The target is the DUF3768 domain-containing protein from Chromobacterium.

Target sequence: MNQLRTAELNDQLRAGLPFSTPGLGQVCCTPGFNALADPDRFFTAVRDFSVFQIGNDPYLEHDFGQVEIDGDTVFWKIDYYALDGEQGSAAPWDATQTRRVLTLMLAEEY

Starting nanobody, numbered sequentially along the chain: DVQLVESGGGLVHPGGSLRLSCAASGRPLSVFDMGWFRQAPGKDREFVAAIFKSGGSTYYADSVQGRFTISRDNDKNSVYLQMNSLKPEDTAVYYCAALAYERVGNEPTYKNYWGRGTQVTVSS

Modelled complex:
Amino acid sequence: MNQLRTAELNDQLRAGLPFSTPGLGQVCCTPGFNALADPDRFFTAVRDFSVFQIGNDPYLEHDFGQVEIDGDTVFWKIDYYALDGEQGSAAPWDATQTRRVLTLMLAEEY
Amino acid sequence: DVQLVESGGGLVHPGGSLRLSCAASGRPLSVFDMGWFRQAPGKDREFVAAIFKSGGSTYYADSVQGRFTISRDNDKNSVYLQMNSLKPEDTAVYYCAALAYERVGNEPTYKNYWGRGTQVTVSS
């Protein structure tokens, strides 16, 4: 049940790309990602990502993936911090206790 | 840096239509990706629609696809949300959002700007 709620919050944050969503999470893009010629195509592809398998999503949290467009590979991941920003969240399924960060990056920046 | 003011909210019956406007000032709208979010009482703010600055591509939350249309008018420095076939579950405060790339310290990130919101109520 906590895994399902965590995945729901992660999916909700992804659905708002490229915008951060107040009360839910922040979106960060790395320098390599920002240098891409057409980042909007990657935002669309990450929003639409649905290929979650046990090999890449063993905990069913929907917190990591990759997309490839025209030879460029982008990784995306969601990290969960406690509200102090220094420790990991004890309750990723609870947005009120978690600073959730979705990061988009080039594969070579991972 | 940029100010966003929403308008056009109101009370409407199910099946009705409304058009929301978001007027931007301070900077040209053309430099931002623009979007609409909404927040119902007691719920998290959620994404509704976006229009990208490059190419004007649009995308929508599944719950509004086919019923809502986002558009922009650079001459009026405004973005719009046409809402058709409204349902009670569309009742919320609707917020305009603008997104620009900025560095925050050493980390590059996109900065979000938000309007004050406009209330939409869909009720029998």

Every verdict on binding here comes from a prediction of the interface, and the structures too are computed, not measured.

## Candidate 1

Note: Asp33Asn, Gly35Met and Tyr59Phe together are expected to weaken the complex greatly. In the starting binder, Asp33 of CDR1 lies near the like-charged target Asp40, Gly35 grazes target Phe19, and Tyr59 of CDR2 rests against target Arg47. The candidate cannot be placed reliably on the target, so no single mutation can be blamed. The starting design remains the incumbent.

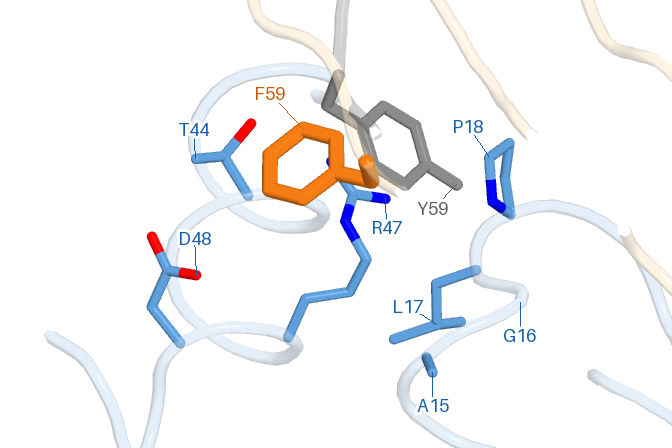
Binder Tyr59Phe, with the old side chain gray, the new one orange, and target residues including Gly16 and Arg47 blue. In every panel, a dashed line is a polar contact in that particular model; the text goes by what most predictions agree on, which may be fewer bonds.

## Candidate 2

Grafting Tyr59His, Ala98Arg and Asn112Arg onto the incumbent sharply loosens its predicted grip. In CDR3, Ala98 brushes target Phe19, while Asn112 lies against that ring and hydrogen-bonds to the backbone of target Ser20. Two long cations may suit this nonpolar spot poorly, though the model offers no dependable arrangement to confirm it. The incumbent stays.

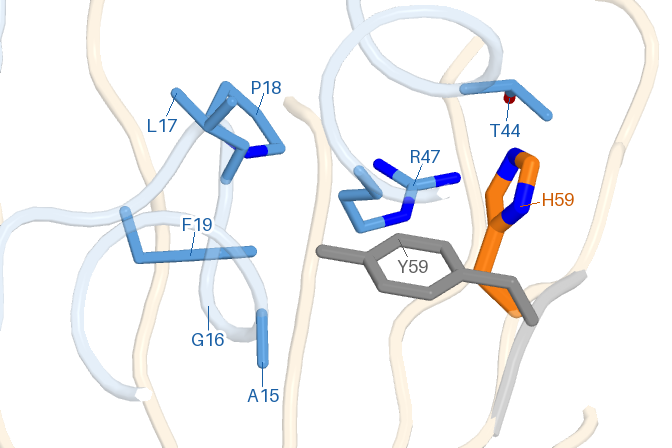
Binder Tyr59His, laid onto the incumbent's pose, near target Gly16, Leu17 and Arg47.

## Candidate 3

Judged against the incumbent, the Phe52His and Leu99Tyr candidate has a far looser modelled hold. Phe52 of CDR2 covers target Pro18 and Asp40, and Leu99 of CDR3 meets target Pro18 and Phe19. Both mutations bring polar groups to a nonpolar patch, a plausible cost, but the new contacts are uncertain. Neither is kept.

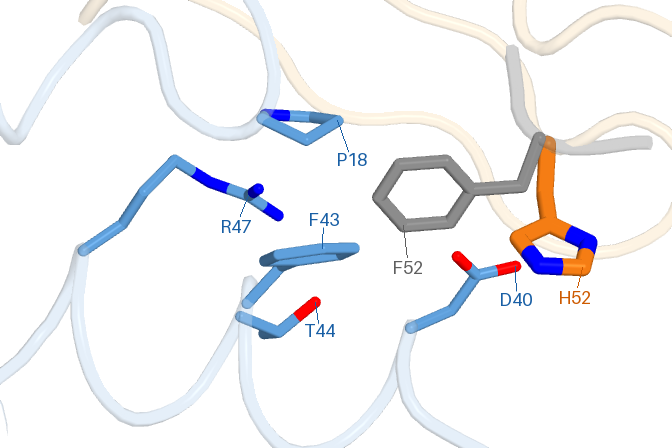
Binder Phe52His, superposed on the incumbent's pose, beside target Pro18, Asp40 and Phe43.

## Candidate 4

Gly35Gln, Phe52Gln and Pro108His are expected to weaken the complex severely. The binder gives up its ring against target Pro18 and Asp40, and larger side chains replace the light touches of Gly35 on target Phe19 and CDR3's Pro108 on target Asn34. No trustworthy pose emerges to separate lost packing from crowding. The incumbent is unchanged.

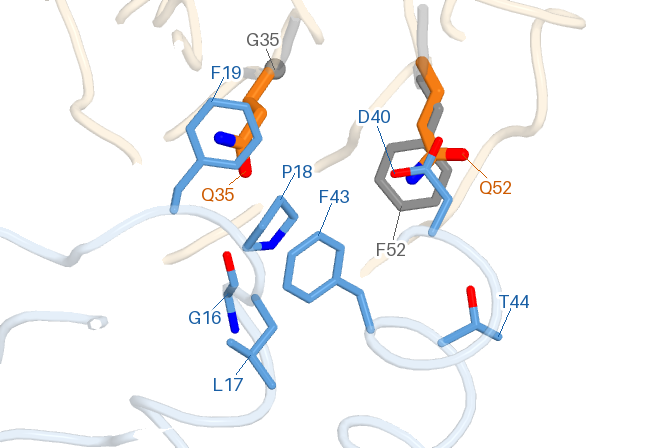
Binder Phe52Gln and Gly35Gln, laid onto the incumbent's pose, with target Pro18, Phe19 and Asp40.

## Candidate 5

Grafting Phe52Asp alone onto the incumbent loosens its predicted grip, and the mutation is dropped. A carboxylate replaces the ring that lies on target Pro18 and Asp40. The candidate's placement is uncertain, but loss of nonpolar surface and repulsion from Asp40 are reasonable inferences.

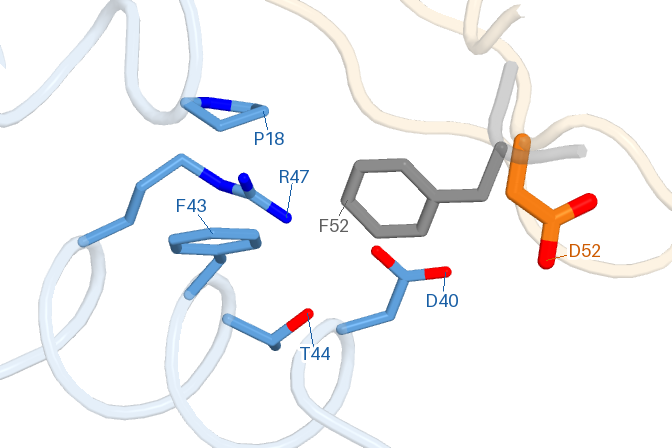
Binder Phe52Asp with target Pro18, Asp40 and Phe43.

## Candidate 6

Compared with the incumbent, the Ser54Lys and Tyr59Leu candidate is predicted to hold much more loosely. Ser54 of CDR2 only skims target Asp40, and a lysine might in principle pair with that acid. However, the binder also loses its aromatic face against target Arg47, and the model settles on no clear binding mode. Both mutations are discarded.

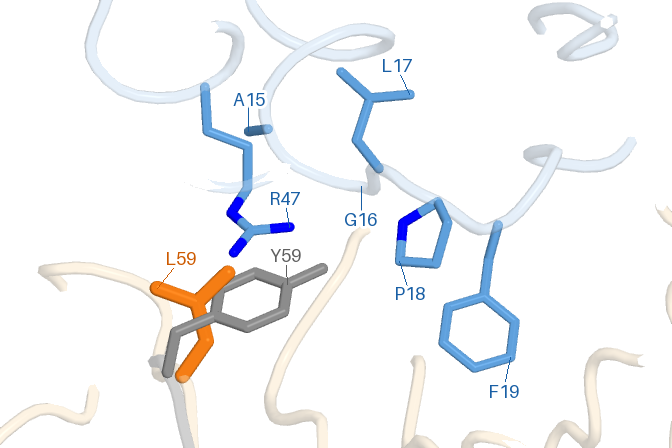
Binder Tyr59Leu near target Gly16, Leu17 and Arg47.

## Candidate 7

Note: Lys53Arg, Tyr110Trp and Asn112Gln are expected to strengthen the complex. In CDR3, Trp110 keeps the tyrosine's contacts with target Cys29 and Phe43 and adds a hydrogen bond to target Asn34. Gln112 preserves both the contact with target Phe19 and the bond to the Ser20 backbone. Position 53 in CDR2 has no consistent partner before or after.

The indole, a broad nonpolar ring with an NH donor, offers a possible explanation, but its effect is not isolated. All three mutations enter the new incumbent.

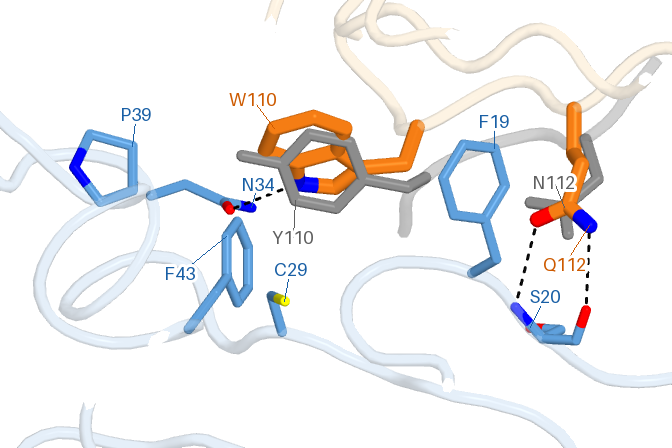
Binder Tyr110Trp and Asn112Gln with target Phe19, Ser20, Cys29, Asn34 and Phe43.

## Candidate 8

Adding Gly35Ser, Ala98Ile and Tyr101Ser to the incumbent greatly loosens its computed grip. Two small binder residues at the edge of target Phe19 grow, while CDR3 loses the Tyr101 ring that leans on target Asn34. Either crowding or lost contact could matter, and the pose is too uncertain to tell. None is retained.

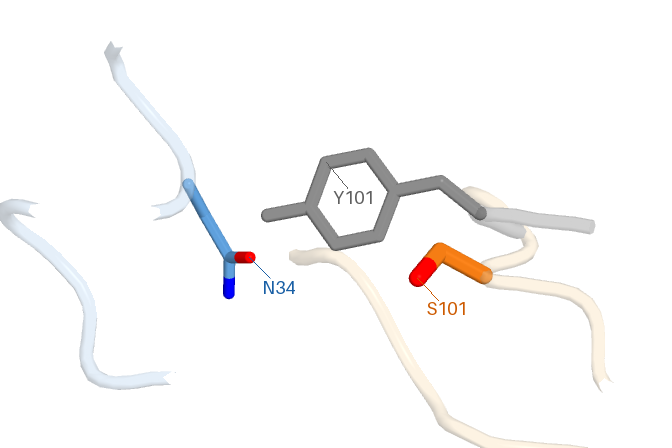
Binder Tyr101Ser, overlaid on the incumbent's pose, next to target Asn34.

## Candidate 9

Judged against the incumbent, the Asp33His candidate's predicted hold is firmer. Asp33 puts a negative charge close to target Asp40. His33 instead hydrogen-bonds to that acid and lays its ring against target Pro18 and Phe19. The gain probably combines relief of repulsion with a side chain suited to both polar and nonpolar neighbours. This candidate becomes the incumbent.

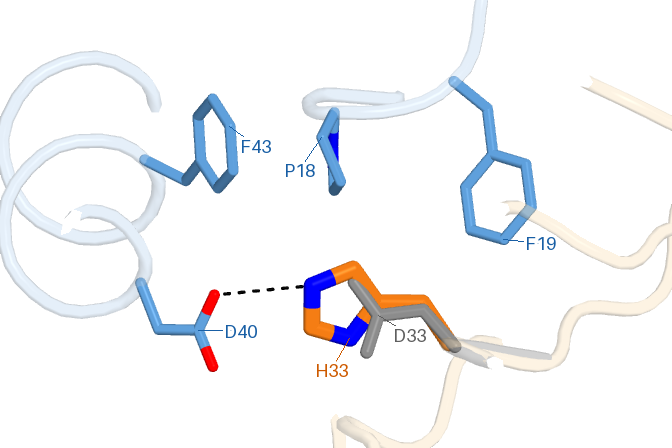
Binder Asp33His among target Pro18, Phe19 and Asp40.

## Candidate 10

His33Asn is expected to weaken the complex. Asn33 still bonds to target Asp40 and touches Pro18, but it loses Phe19. New contacts elsewhere do not compensate: binder Phe52 reaches target Phe43, Arg53 forms a salt bridge with target Asp40, and Trp110 meets target Pro39. Histidine's ring therefore seems to contribute beyond removing a charge, and His33 stays.

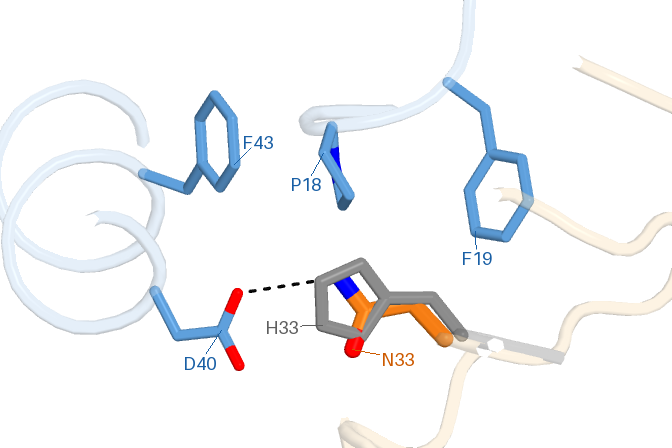
Binder His33Asn with target Pro18, Phe19 and Asp40.

## Candidate 11

Grafting His33Arg, Tyr59Arg and Tyr101Asn onto the incumbent loosens its modelled grip. Arg33 forms a salt bridge with target Asp40 but gives up Pro18 and Phe19. Arg59 still lies against target Arg47, now with like charges adjacent, and Asn101 scarcely reaches target Asn34. These costs apparently outweigh the ion pair and a new Trp110 contact with target Pro39. The incumbent stands.

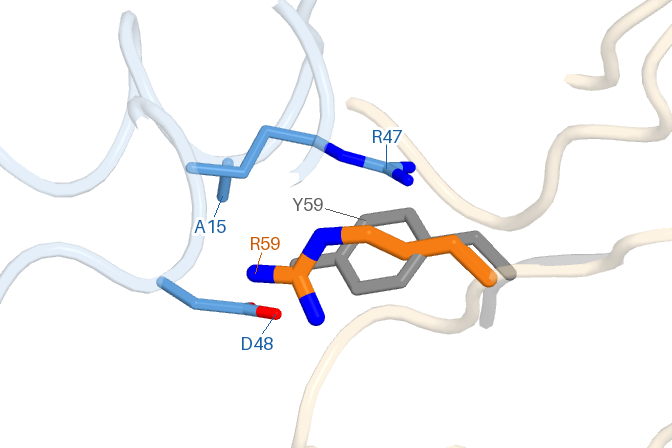
Binder Tyr59Arg beside target Ala15, Arg47 and Asp48.

## Candidate 12

Set against the incumbent, the Leu99Phe candidate has a far looser predicted hold. Phe99 keeps target Pro18 and Phe19 and adds Phe43, while binder Arg53 pairs with target Asp40 and Trp110 touches target Pro39. The contacts do not explain the loss. A rigid ring may simply fit this space less well than leucine, which is retained.

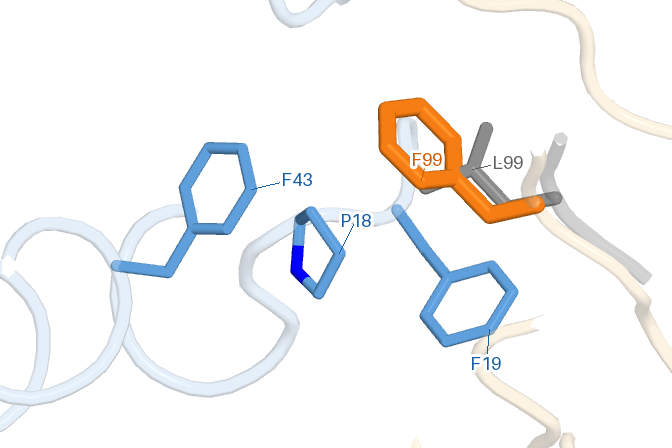
Binder Leu99Phe with target Pro18, Phe19 and Phe43.

## Candidate 13

Note: Tyr59Asp is expected to weaken the complex. Asp59 stays against target Arg47 and gains a salt bridge with it, but also comes close to target Asp48. That repulsion, along with the loss of the ring's surface, may cost more than the ion pair returns. The incumbent keeps Tyr59.

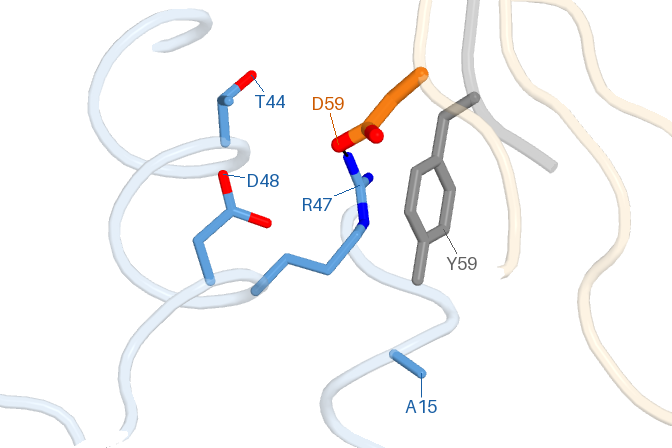
Binder Tyr59Asp near target Thr44, Arg47 and Asp48.

## Candidate 14

Introducing Arg53Lys, Tyr59Ile and Thr109Trp loosens the incumbent's predicted grip. Position 53 loses its faint touch on target Asp40, Ile59 maintains contact with target Arg47, and CDR3 position 109 has no stable partner with either side chain. Such small changes in contact leave the cause unclear. The candidate is set aside.

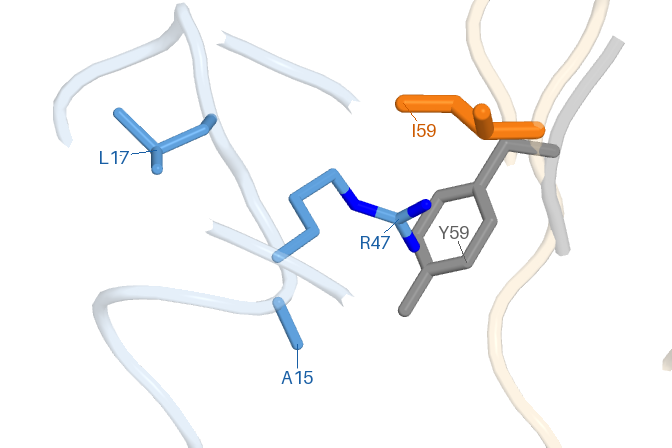
Binder Tyr59Ile with target Ala15, Leu17 and Arg47.

## Candidate 15

Judged against the incumbent, the Ser54Tyr and Tyr101His candidate's computed hold is much looser. In the incumbent, Ser54 now hydrogen-bonds to target Asp40, which the bulkier Tyr54 only grazes. His101 likewise keeps just a trace of the tyrosine's contact with target Asn34. Either loss could contribute, and neither mutation goes forward.

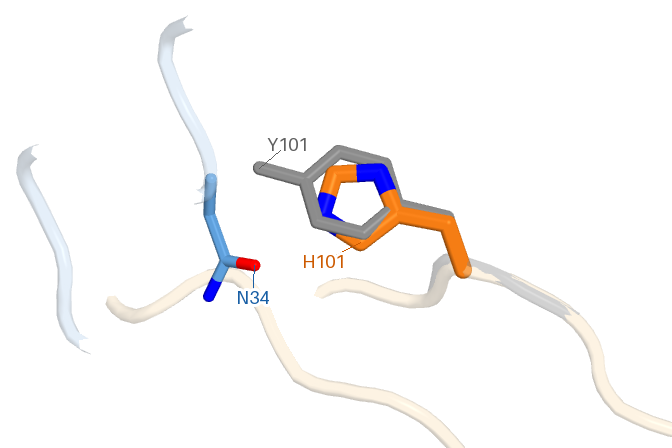
Binder Tyr101His beside target Asn34.

## Candidate 16

Ala98Gln with Leu99Val is expected to weaken the complex. Gln98 engages target Phe19 no more than alanine does, and the shorter Val99 keeps Phe19 but loses target Pro18. Reduced reach is a plausible cause, though not an isolated one. A salt bridge from binder Arg53 to target Asp40 does not make up the difference, and the incumbent stays.

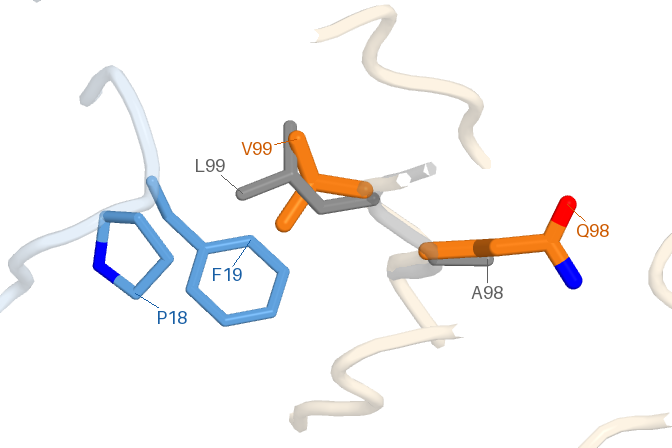
Binder Leu99Val and Ala98Gln with target Pro18 and Phe19.

## Candidate 17

Grafting Tyr101Leu onto the incumbent improves its predicted grip. Both side chains rest on target Asn34, so the contacts alone do not show why. Leucine may offer a better-fitting nonpolar surface, consistent with the marginal contact that asparagine and histidine make here. Leu101 joins the incumbent.

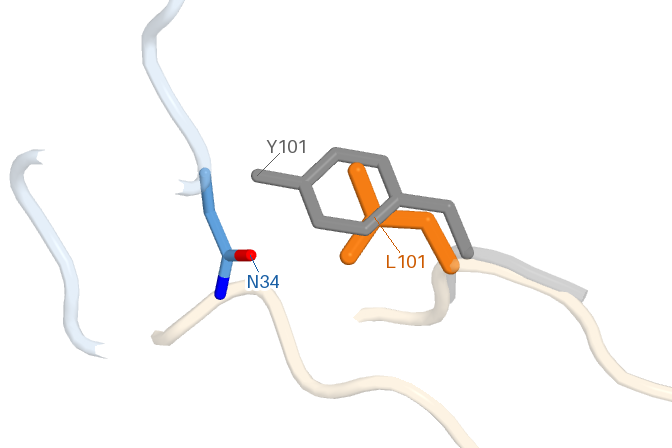
Binder Tyr101Leu next to target Asn34.

## Candidate 18

Compared with the incumbent, the Gly35Pro and Leu99Phe candidate is predicted to hold far more loosely. Both binder positions border target Phe19, with Leu99 also on Pro18, and after mutation no reliable pose is found. Leu99Phe already fares badly alone in candidate 12. Proline may add backbone strain, but its share is unknown. Both are dropped.

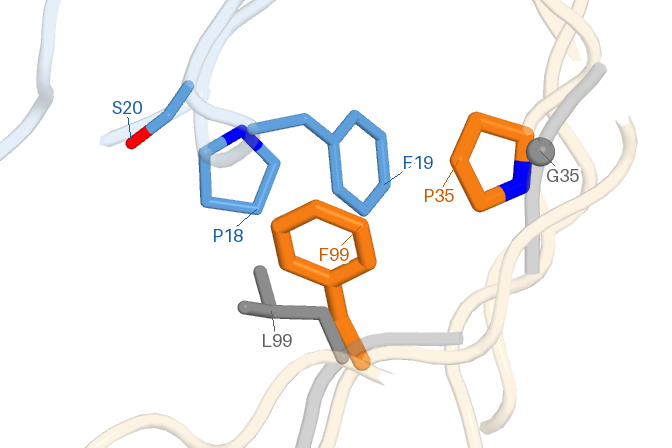
Binder Leu99Phe and Gly35Pro near target Pro18, Phe19 and Ser20.

## Candidate 19

Note: Phe52Met and Pro108Leu are expected to strengthen the complex. Met52 stays against target Asp40 and trades Pro18 for Phe43, perhaps because a flexible nonpolar chain can follow the helix surface. Leu108, like the incumbent's proline, touches target Asn34 and makes a backbone hydrogen bond to it. Binder framework Asp44 also gains contact with target Gly23. Neither mutation can be credited alone, and both are carried forward.

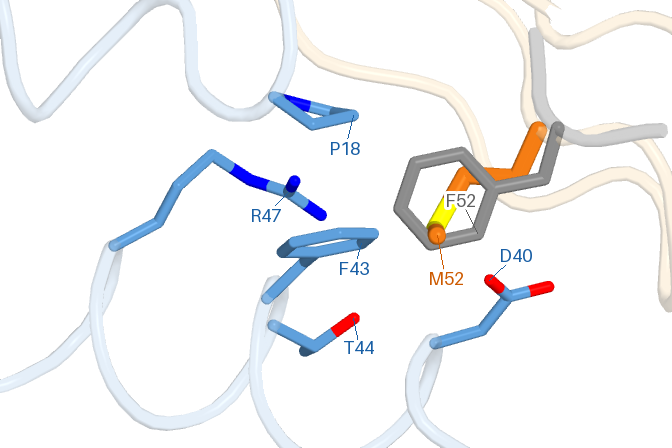
Binder Phe52Met with target Pro18, Asp40 and Phe43.

## The resulting design

Candidate 19 is the best design overall: DVQLVESGGGLVHPGGSLRLSCAASGRPLSVFHMGWFRQAPGKDREFVAAIMRSGGSTYYADSVQGRFTISRDNDKNSVYLQMNSLKPEDTAVYYCAALALERVGNELTWKQYWGRGTQVTVSS

It carries Asp33His, Phe52Met, Lys53Arg, Tyr101Leu, Pro108Leu, Tyr110Trp and Asn112Gln. Its interface is modelled with confidence, and its predicted binding is far better than that of the starting nanobody.

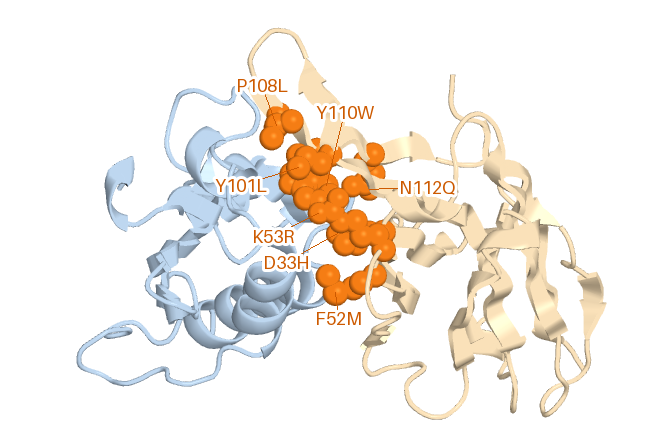
The whole final complex, with the target pale blue, the binder pale orange, and side chains that differ from the start as orange spheres.

## What this target wants

The predictions favor a close, largely nonpolar fit around the target loop from Pro18 to Pro22. Binder His33, Phe37, Ala50, Ala97, Leu99 and Gln112 surround target Phe19, the amide residue at 112 bonds to the target Ser20 backbone, and Trp114 covers target Pro22. Single mutations support leucine over phenylalanine at 99, and histidine over aspartate or asparagine at 33, where it combines ring packing with a hydrogen bond to target Asp40.

Around target Asn34, Asp40 and Phe43, the favored binder side chains are mostly hydrophobic: Leu101, supported on its own, and Met52, Leu108 and Trp110, supported only in combinations. Binder Arg53 supplies a salt bridge to target Asp40. Tyr59, which finally lies on target Gly16 and Arg47 and bonds to the Leu17 backbone, appears worth keeping, since every candidate replacing it fares worse.

The predictions disfavor acids at binder positions 33, 52 and 59, all near target carboxylates. Enlarging Gly35 or Ala98 also looks risky, although each is only tested alongside other mutations. An added salt bridge or extra contact is no guarantee of better predicted binding, especially when it alters the fit around target Pro18 and Phe19.